# Designing a nanobody against an Actinomycetes RNA methyltransferase

Our target is an RNA methyltransferase from Actinomycetes: MAYDEELAGRIRDAVGAAAGPSGYREIRMFGGLCWTVNTHMAVGTGEDDLMVHVGTDGVEDALALGARRARMGERTMGGVVLVASADLPDPASLDAWVAPAVARARARPPKTPRTPKKSAGRRRSG

Our starting binder is this nanobody, numbered sequentially along its chain: EVQLVESGGGLVKPGGSLRLSCAASGFTISNYVMAWFRQAPGKEREFVSAIFPDGFTLYADSVKGRFTISRDNAKNSLYLQMNSLRAEDTAVYYCAASEDGDGFGIIEGDYDYWGQGTLVTVSS

Computed backbone of the complex, before any changes:
């Protein structure tokens, strides 16, 4: 495990509160945790950082508030920023990041697997 | 119109190998995040591997070291070389494409286009 379990518990509580009846999924991946709402990533955590999906259009505003770009190796991850746990000392500071990300995920159309071809009466071969 | 068509699935013994292909049309795969997902019977669809426009690759921990994702831009095709196959690799394998690169590229919600899947069965 490469994440802070106490921080993860705080995030889980914040996601649960923000998602409400929509619920969420908690997914273990790459040594960290990711919470999805309405099939979309909302937040995650690895080591002692909060990962926040702000969308590609929200990255610059998030950087102005002290977040950092999320990277995987040399690649910058699109629409995701990192917030250090030191900048999240209390529930209000955590909610300020988590609640908008959950709301964004709730508002998006769900992405479900659909065939590229018309499937009325669903055909297995085109 | 965007199409993704998987092929290469079949029955293989544990320890064997299989190569999956995904032929893409209606877009240029080198500009998209391309991925493989799989869904075992009774389970949720799970991430397998992705390749990004810059060539960066990701693998689920369960397949790292055994599977290799690749693409051939001239053939506009995505591949998954699967080695050292295990019974737990049995699943329908799906090709997926993401237009905008939003997110980490590891969850279903990151992908806009999907193929119909190809079945891989690993059994004695």
């Amino acid at each position: 495990m490469a994440y802070d379990e106490e921080l993860a518990g705080r995030i889980r509580d914040a996601v649960g509160a923000a998602a409400g009846p929509s619920g969420y999924r908690e997914i273990r991946m790459f040594g960290g945790l990711c919470w999805t709402v309405n099939t979309h990533m909302a937040v995650g955590t690895g080591e002692d950082d909060l990962m926040v999906h702000v969308g590609t259009d929200g990255v610059e505003d998030a950087l102005a508030l002290g977040a950092r770009r999320a990277r995987m190796g040399e690649r910058t991850m699109g629409g995701v920023v990192l917030v250090a746990s030191a900048d999240l000392p209390d529930p209000a500071s955590l909610d300020a990041w988590v609640a908008p990300a959950v709301a964004r995920a709730r508002a998006r159309p769900p992405k479900t697997p659909r065939t590229p071809k018309k499937s009325a009466g669903r055909r297995r071969s085109g | 119109e965007v199409q993704l068509v998987e092929s290469g699935g079949g029955l293989v013994k544990p320890g064997g190998s299989l190569r999956l292909s995904c032929a893409a049309s209606g877009f240029t795969i080198s500009n998209y995040v391309m991925a493989w997902f799989r869904q075992a019977p009774g389970k949720e669809r799970e991430f397998v591997s992705a390749i990004f426009p810059d060539g960066f690759t990701l693998y689920a921990d369960s397949v790292k070291g055994r599977f290799t994702i690749s693409r051939d831009n001239a053939k506009n095709s995505l591949y998954l070389q699967m080695n050292s196959l295990r019974a737990e690799d049995t699943a329908v394998y799906y090709c997926a494409a993401s237009e905008d690169g939003d997110g980490f590229g590891i969850i279903e919600g990151d992908y806009d286009y999907w193929g119909q899947g190809t079945l891989v069965t690993v059994s004695s």

Every structure and outcome here is a computed prediction, unverified by experiment.

## F52→Y/G105→M/I107→V

Introducing F52→Y/G105→M/I107→V into the binder greatly increases its predicted affinity. The starting nanobody cannot be placed reliably on the target, but this one can. In CDR2, Y52 rests against target R75. In CDR3, V107 meets target T36, while M105 finds no lasting partner. We cannot apportion the credit, and all three go forward in the current lead.

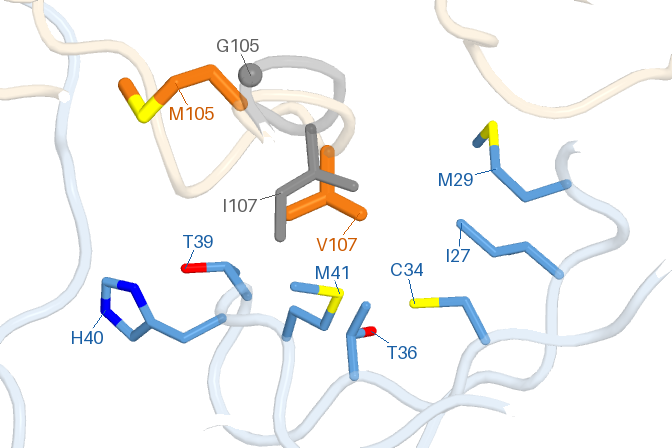
I107→V and G105→M appear with target M29, C34 and T36, with old side chains gray, new ones orange and target residues blue. These views use one predicted model apiece and draw its polar contacts as dashes; the discussion ignores those that don't recur across predictions.

## G101→E/F104→L

The binder bearing G101→E/F104→L is predicted to engage the target more tightly than the current lead does. Where glycine had no steady contact, E101 forms a salt bridge with target R75. L104 keeps the phenylalanine's contacts with target M51 and M77, but trades M72 and V80 for F30 and M41. Charge pairing and a better hydrophobic fit may both contribute. This becomes the current lead.

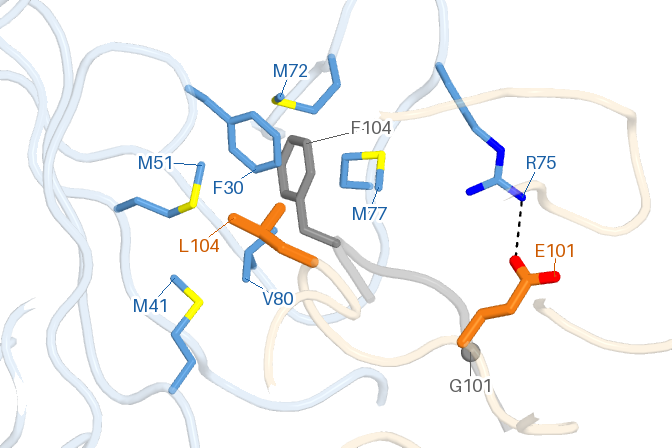
F104→L and G101→E are shown with target F30, M41, M51, R75 and M77.

## D54→H/D100→Q/D112→Q

D54→H/D100→Q/D112→Q seems to hurt predicted binding badly. H54 still hydrogen-bonds to target R75 but gives up the salt bridge, and Q112 loses the bridge to target K111. Position 100 stays unengaged. The binder shifts, and new bridges from its D102 and D110 apparently fail to compensate. We keep the current lead.

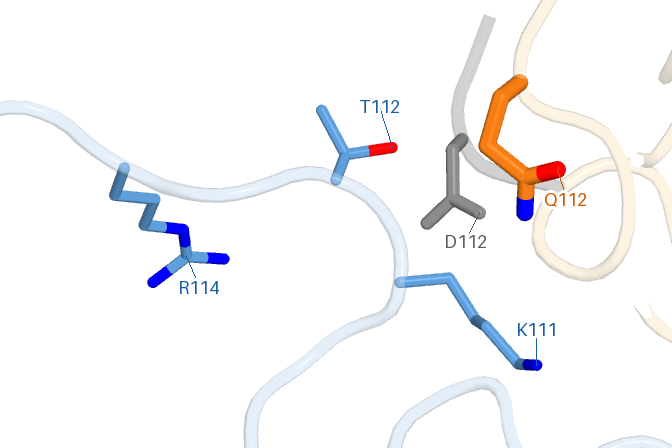
D112→Q is shown with target K111, T112 and R114.

## Y52→F/D102→L/I106→D

Introducing Y52→F/D102→L/I106→D sharply decreases predicted affinity, leaving no reliable placement. In the current lead, Y52 lies against target R75 and M77, D102 hydrogen-bonds to target H53, and I106 nestles against target M29 and F30. Leucine cannot make that side-chain bond, and aspartate brings charge to a greasy patch, so either could be responsible.

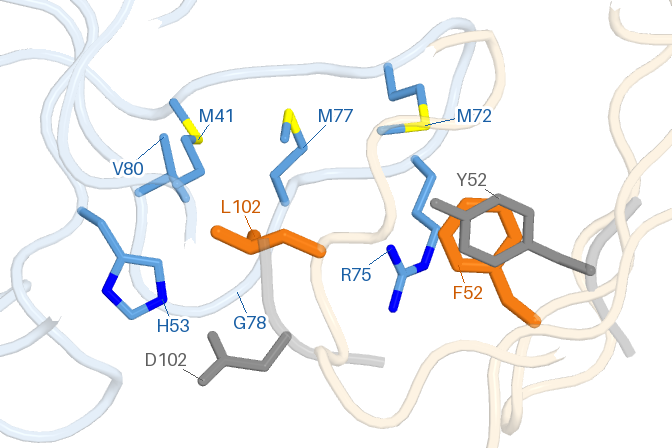
D102→L and Y52→F appear with target H53, R75 and M77.

## G103→H/D110→H/Y113→F

With G103→H/D110→H/Y113→F, the binder is expected to hold far less tightly than the current lead, and no convincing complex emerges. D110 and Y113 only graze target K111 and R114, whereas G103 makes a backbone hydrogen bond with target G78. A histidine side chain may obstruct that close approach.

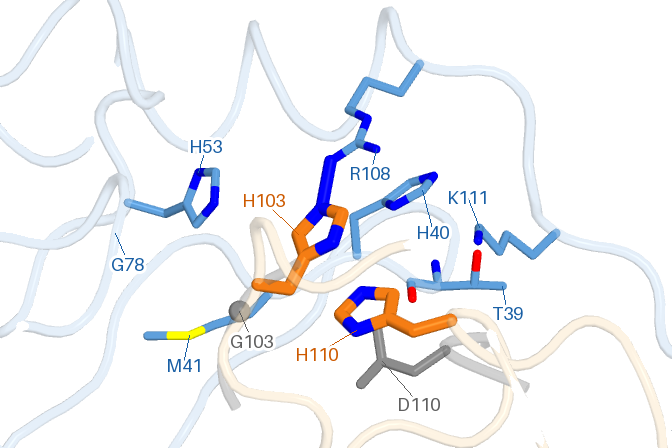
G103→H and D110→H are shown with target H53, G78 and K111.

## G103→T/D112→Q/Y113→F

G103→T/D112→Q/Y113→F looks very damaging to modelled binding, and again the binder's position is uncertain. Besides altering the marginal Y113, this design replaces the glycine bonded to target G78 and the acid paired with target K111. Either loss could matter.

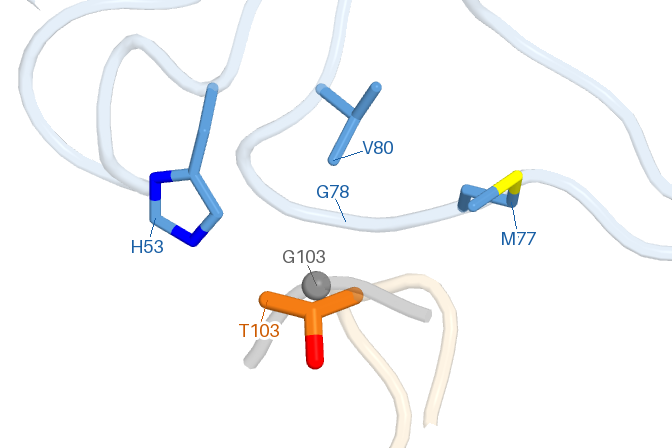
G103→T appears with target H53, M77, G78 and V80.

## D54→T/S98→R

Introducing D54→T/S98→R greatly lowers predicted affinity, with no dependable pose. Threonine lacks the charge that pairs D54 with target R75. S98 has no regular partner on the target, although a bulky arginine there might disturb the binder's own loop.

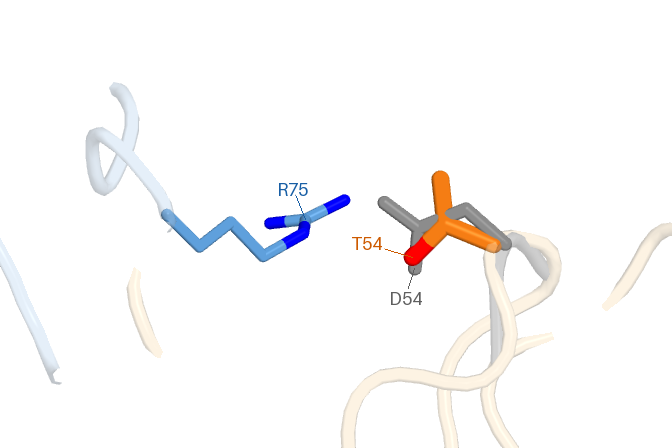
D54→T is shown with target R75, the variant laid onto the earlier design's pose.

## Y32→H/E101→G

The binder bearing Y32→H/E101→G is predicted to engage far less tightly than the current lead. Position 32, in CDR1, makes no lasting contact either way. Returning 101 to glycine removes its salt bridge to target R75, and binder L104 loses touch with target M77. We can infer that the glutamate helps anchor CDR3.

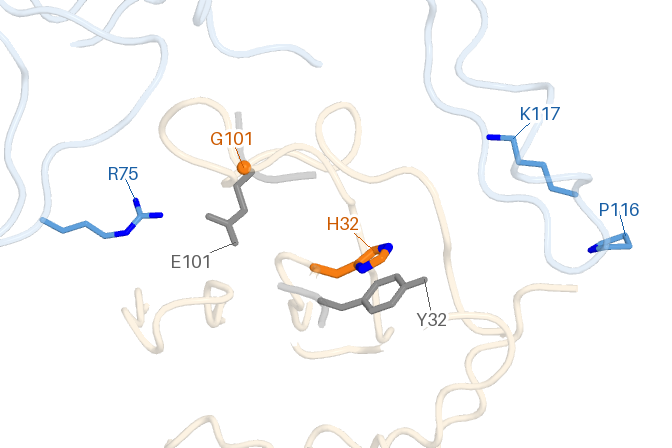
E101→G and Y32→H appear with target R75, P116 and K117.

## D102→S/L104→F

D102→S/L104→F seems to hurt predicted binding. Serine preserves the hydrogen bond to target H53 but loses contact with target T56. Phenylalanine reaches target M72 in place of M41. Leucine may suit this methionine-rich patch better, though the serine could also explain the decline.

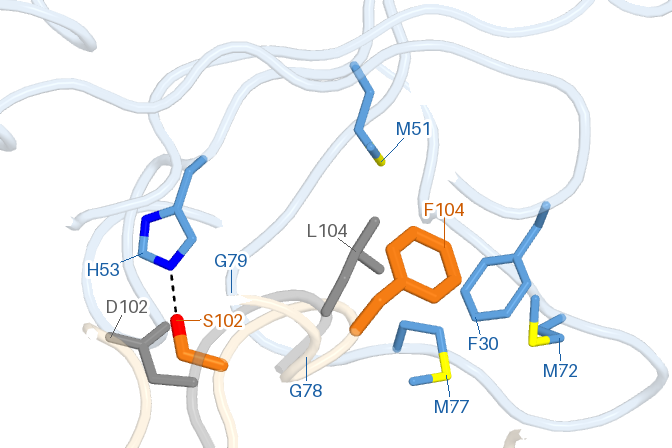
L104→F and D102→S are shown with target F30, M51, H53, M72 and M77.

## Y32→K/Y59→R/S98→Y

Introducing Y32→K/Y59→R/S98→Y cuts predicted affinity steeply. Local contacts don't tell us why: positions 32 and 98 remain unengaged, and 59 still just brushes target F30. The binder does move, however, separating its framework residues E44 and F47 from target R25 and M29, respectively.

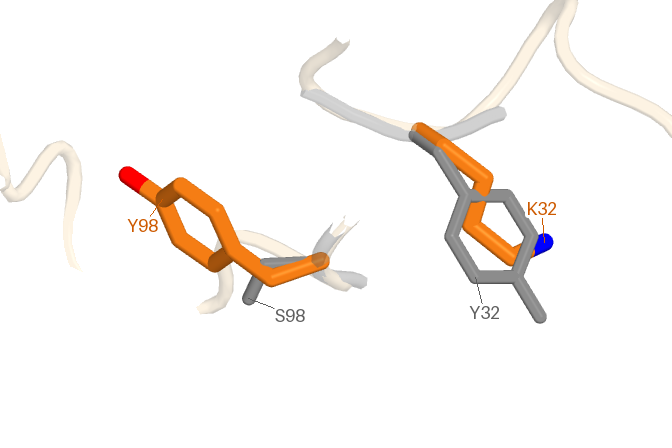
S98→Y and Y32→K are shown with the old binder laid onto the new pose and no target residue close enough to draw.

## Y32→A/G103→F/Y113→A

Carrying Y32→A/G103→F/Y113→A, the binder is expected to grip much more weakly than the current lead, and it finds no clear seat. Both tyrosines have little direct contact to lose. Suspicion falls on the large ring at 103, where glycine lets the backbone approach target G78.

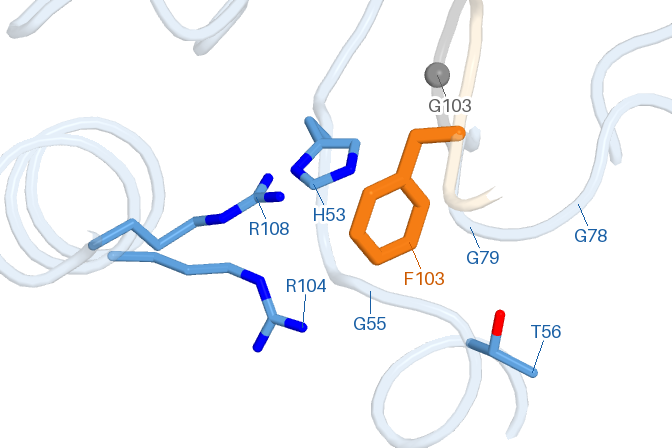
G103→F appears with target H53, T56, G78 and G79.

## I106→D/D110→E

I106→D/D110→E appears to harm computed binding severely, leaving no trustworthy pose. Position 110, which skims target K111, keeps its charge. The likelier cause is aspartate replacing isoleucine against target M29 and F30, since burying a carboxylate among nonpolar groups is costly.

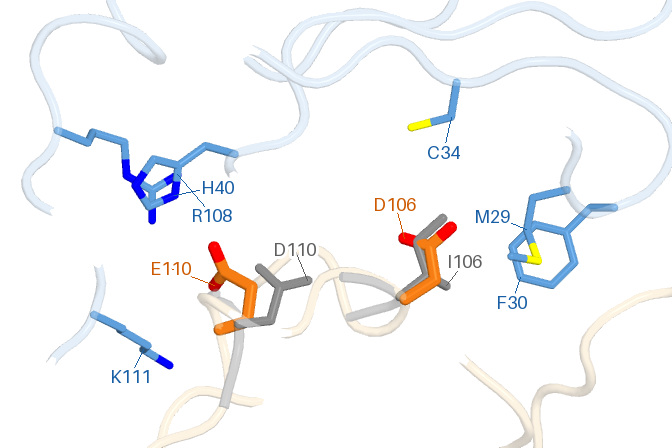
I106→D and D110→E are shown with target M29, F30 and K111, the variant laid onto the earlier design's pose.

## E99→Y/G103→T

Introducing E99→Y/G103→T greatly decreases predicted affinity. Position 99 has no steady contact before or after. T103 only grazes target H53 and G78, without glycine's backbone hydrogen bond. The pose shifts, and neighboring binder D102 loses its hold on H53, suggesting that a side chain at 103 displaces this stretch of loop.

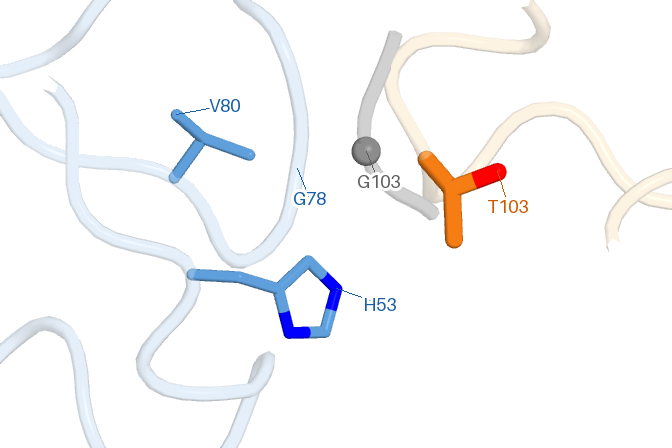
G103→T is shown with target H53, G78 and V80.

## Y52→R/F56→L/G103→T

The binder bearing Y52→R/F56→L/G103→T is modelled as far weaker than the current lead, with no settled placement. Both original rings lie against target R75 and M77, and F56 also meets target M72. Arginine might repel R75 and leucine might cover less surface, but losing G103 could be enough by itself.

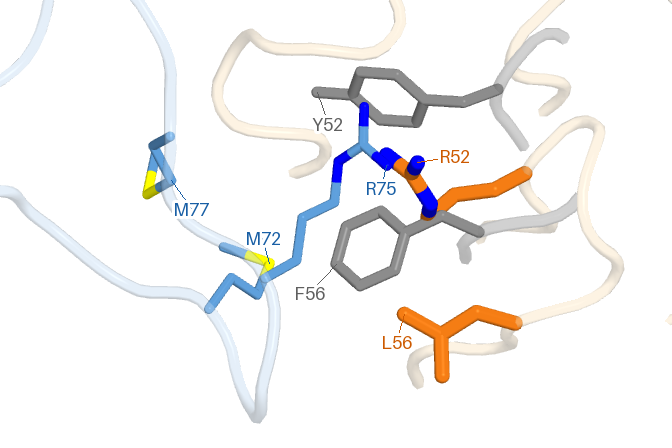
Y52→R and F56→L appear with target M72, R75 and M77.

## F56→W/D100→W/D110→W

F56→W/D100→W/D110→W seems to cost a great deal of predicted binding, and the complex becomes uncertain. Tryptophan may be too large for F56's place against target M72, R75 and M77. D100 and D110 make little contact, but added bulk there could reshape CDR3.

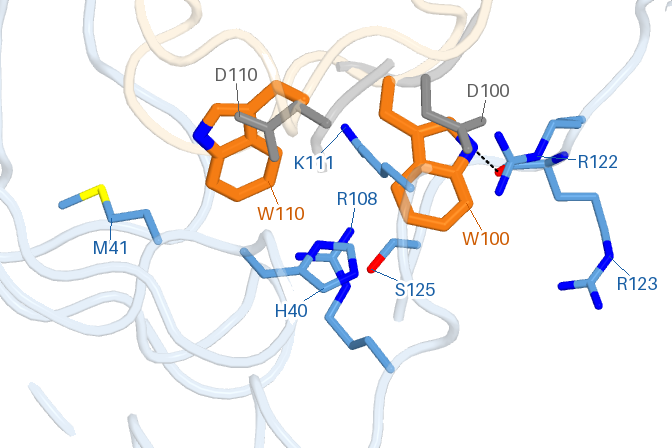
D110→W and D100→W are shown with target H40, R108, K111 and R122.

## F27→L/Y52→E/I106→V

Introducing F27→L/Y52→E/I106→V strongly reduces predicted affinity. Position 27 remains unengaged, and V106 still meets target M29 and F30. E52 gains a salt bridge to target R75 but sacrifices the ring's packing against R75 and M77. As the binder shifts, its F56 leaves M77 and its L104 leaves F30. An extra charge pair apparently cannot replace that packing.

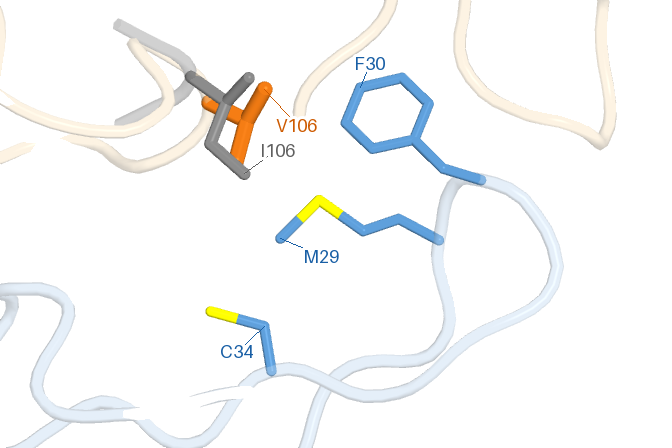
I106→V appears with target M29, F30 and C34.

## Y52→F/Y59→R/D100→K

The binder bearing Y52→F/Y59→R/D100→K is predicted to engage more tightly than the current lead, which is still our second design. F52 keeps the contacts with target R75 and M77, so the hydroxyl looks dispensable. R59, like tyrosine, merely brushes target F30, and position 100 still lacks a stable partner. Elsewhere, binder A60 and V107 gain contact with target M29 and T36, respectively. No single change clearly explains the improvement, and we keep all three.

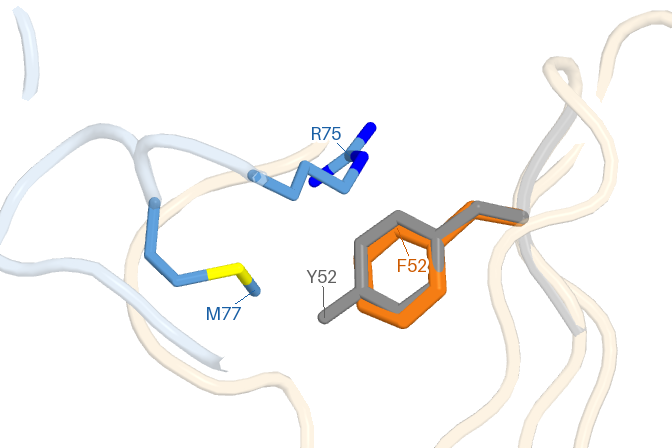
Y52→F is shown with target R75 and M77, the old binder laid onto the new pose.

## What this target wants from a binder

That last design is the best overall, with far better predicted binding than the start: EVQLVESGGGLVKPGGSLRLSCAASGFTISNYVMAWFRQAPGKEREFVSAIFPDGFTLRADSVKGRFTISRDNAKNSLYLQMNSLRAEDTAVYYCAASEKEDGLMIVEGDYDYWGQGTLVTVSS

It carries Y59→R/D100→K/G101→E/F104→L/G105→M/I107→V, with position 52 back at phenylalanine.

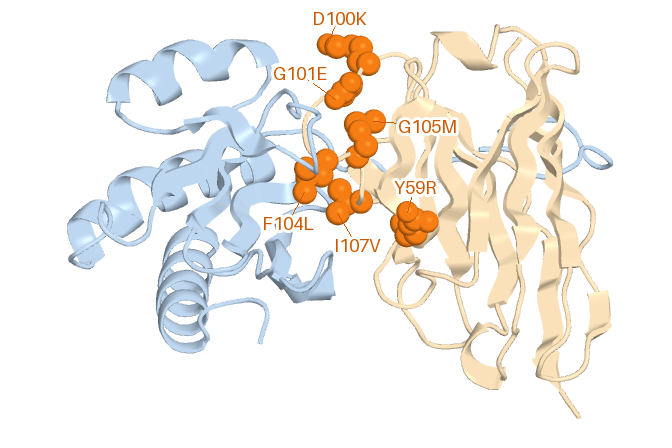
The whole final complex shows the target in pale blue, the binder in pale orange and side chains that differ from the start as orange spheres.

The predictions favor a hydrophobic center. Binder L104 meets target F30, M41, M51 and M77, while binder I106 covers target M29, F30 and C34, and V107 rests on target T36. Aromatic rings at binder positions 52 and 56 lie against target R75 and M77.

Around that center, they favor well-placed acids: D54 and E101 for target R75, D112 for target K111, and framework E44 for target R25. Binder D102 supplies a hydrogen bond to target H53, and G103 bonds backbone to backbone with target G78.

They argue against replacing G103, putting an acid at 106, removing the salt-bridging acids, or exchanging the ring at 52 for a charged side chain. Because every change comes with others, these remain inferences. The most consistent is to keep glycine at 103, since every design with a side chain there is predicted to bind far more weakly.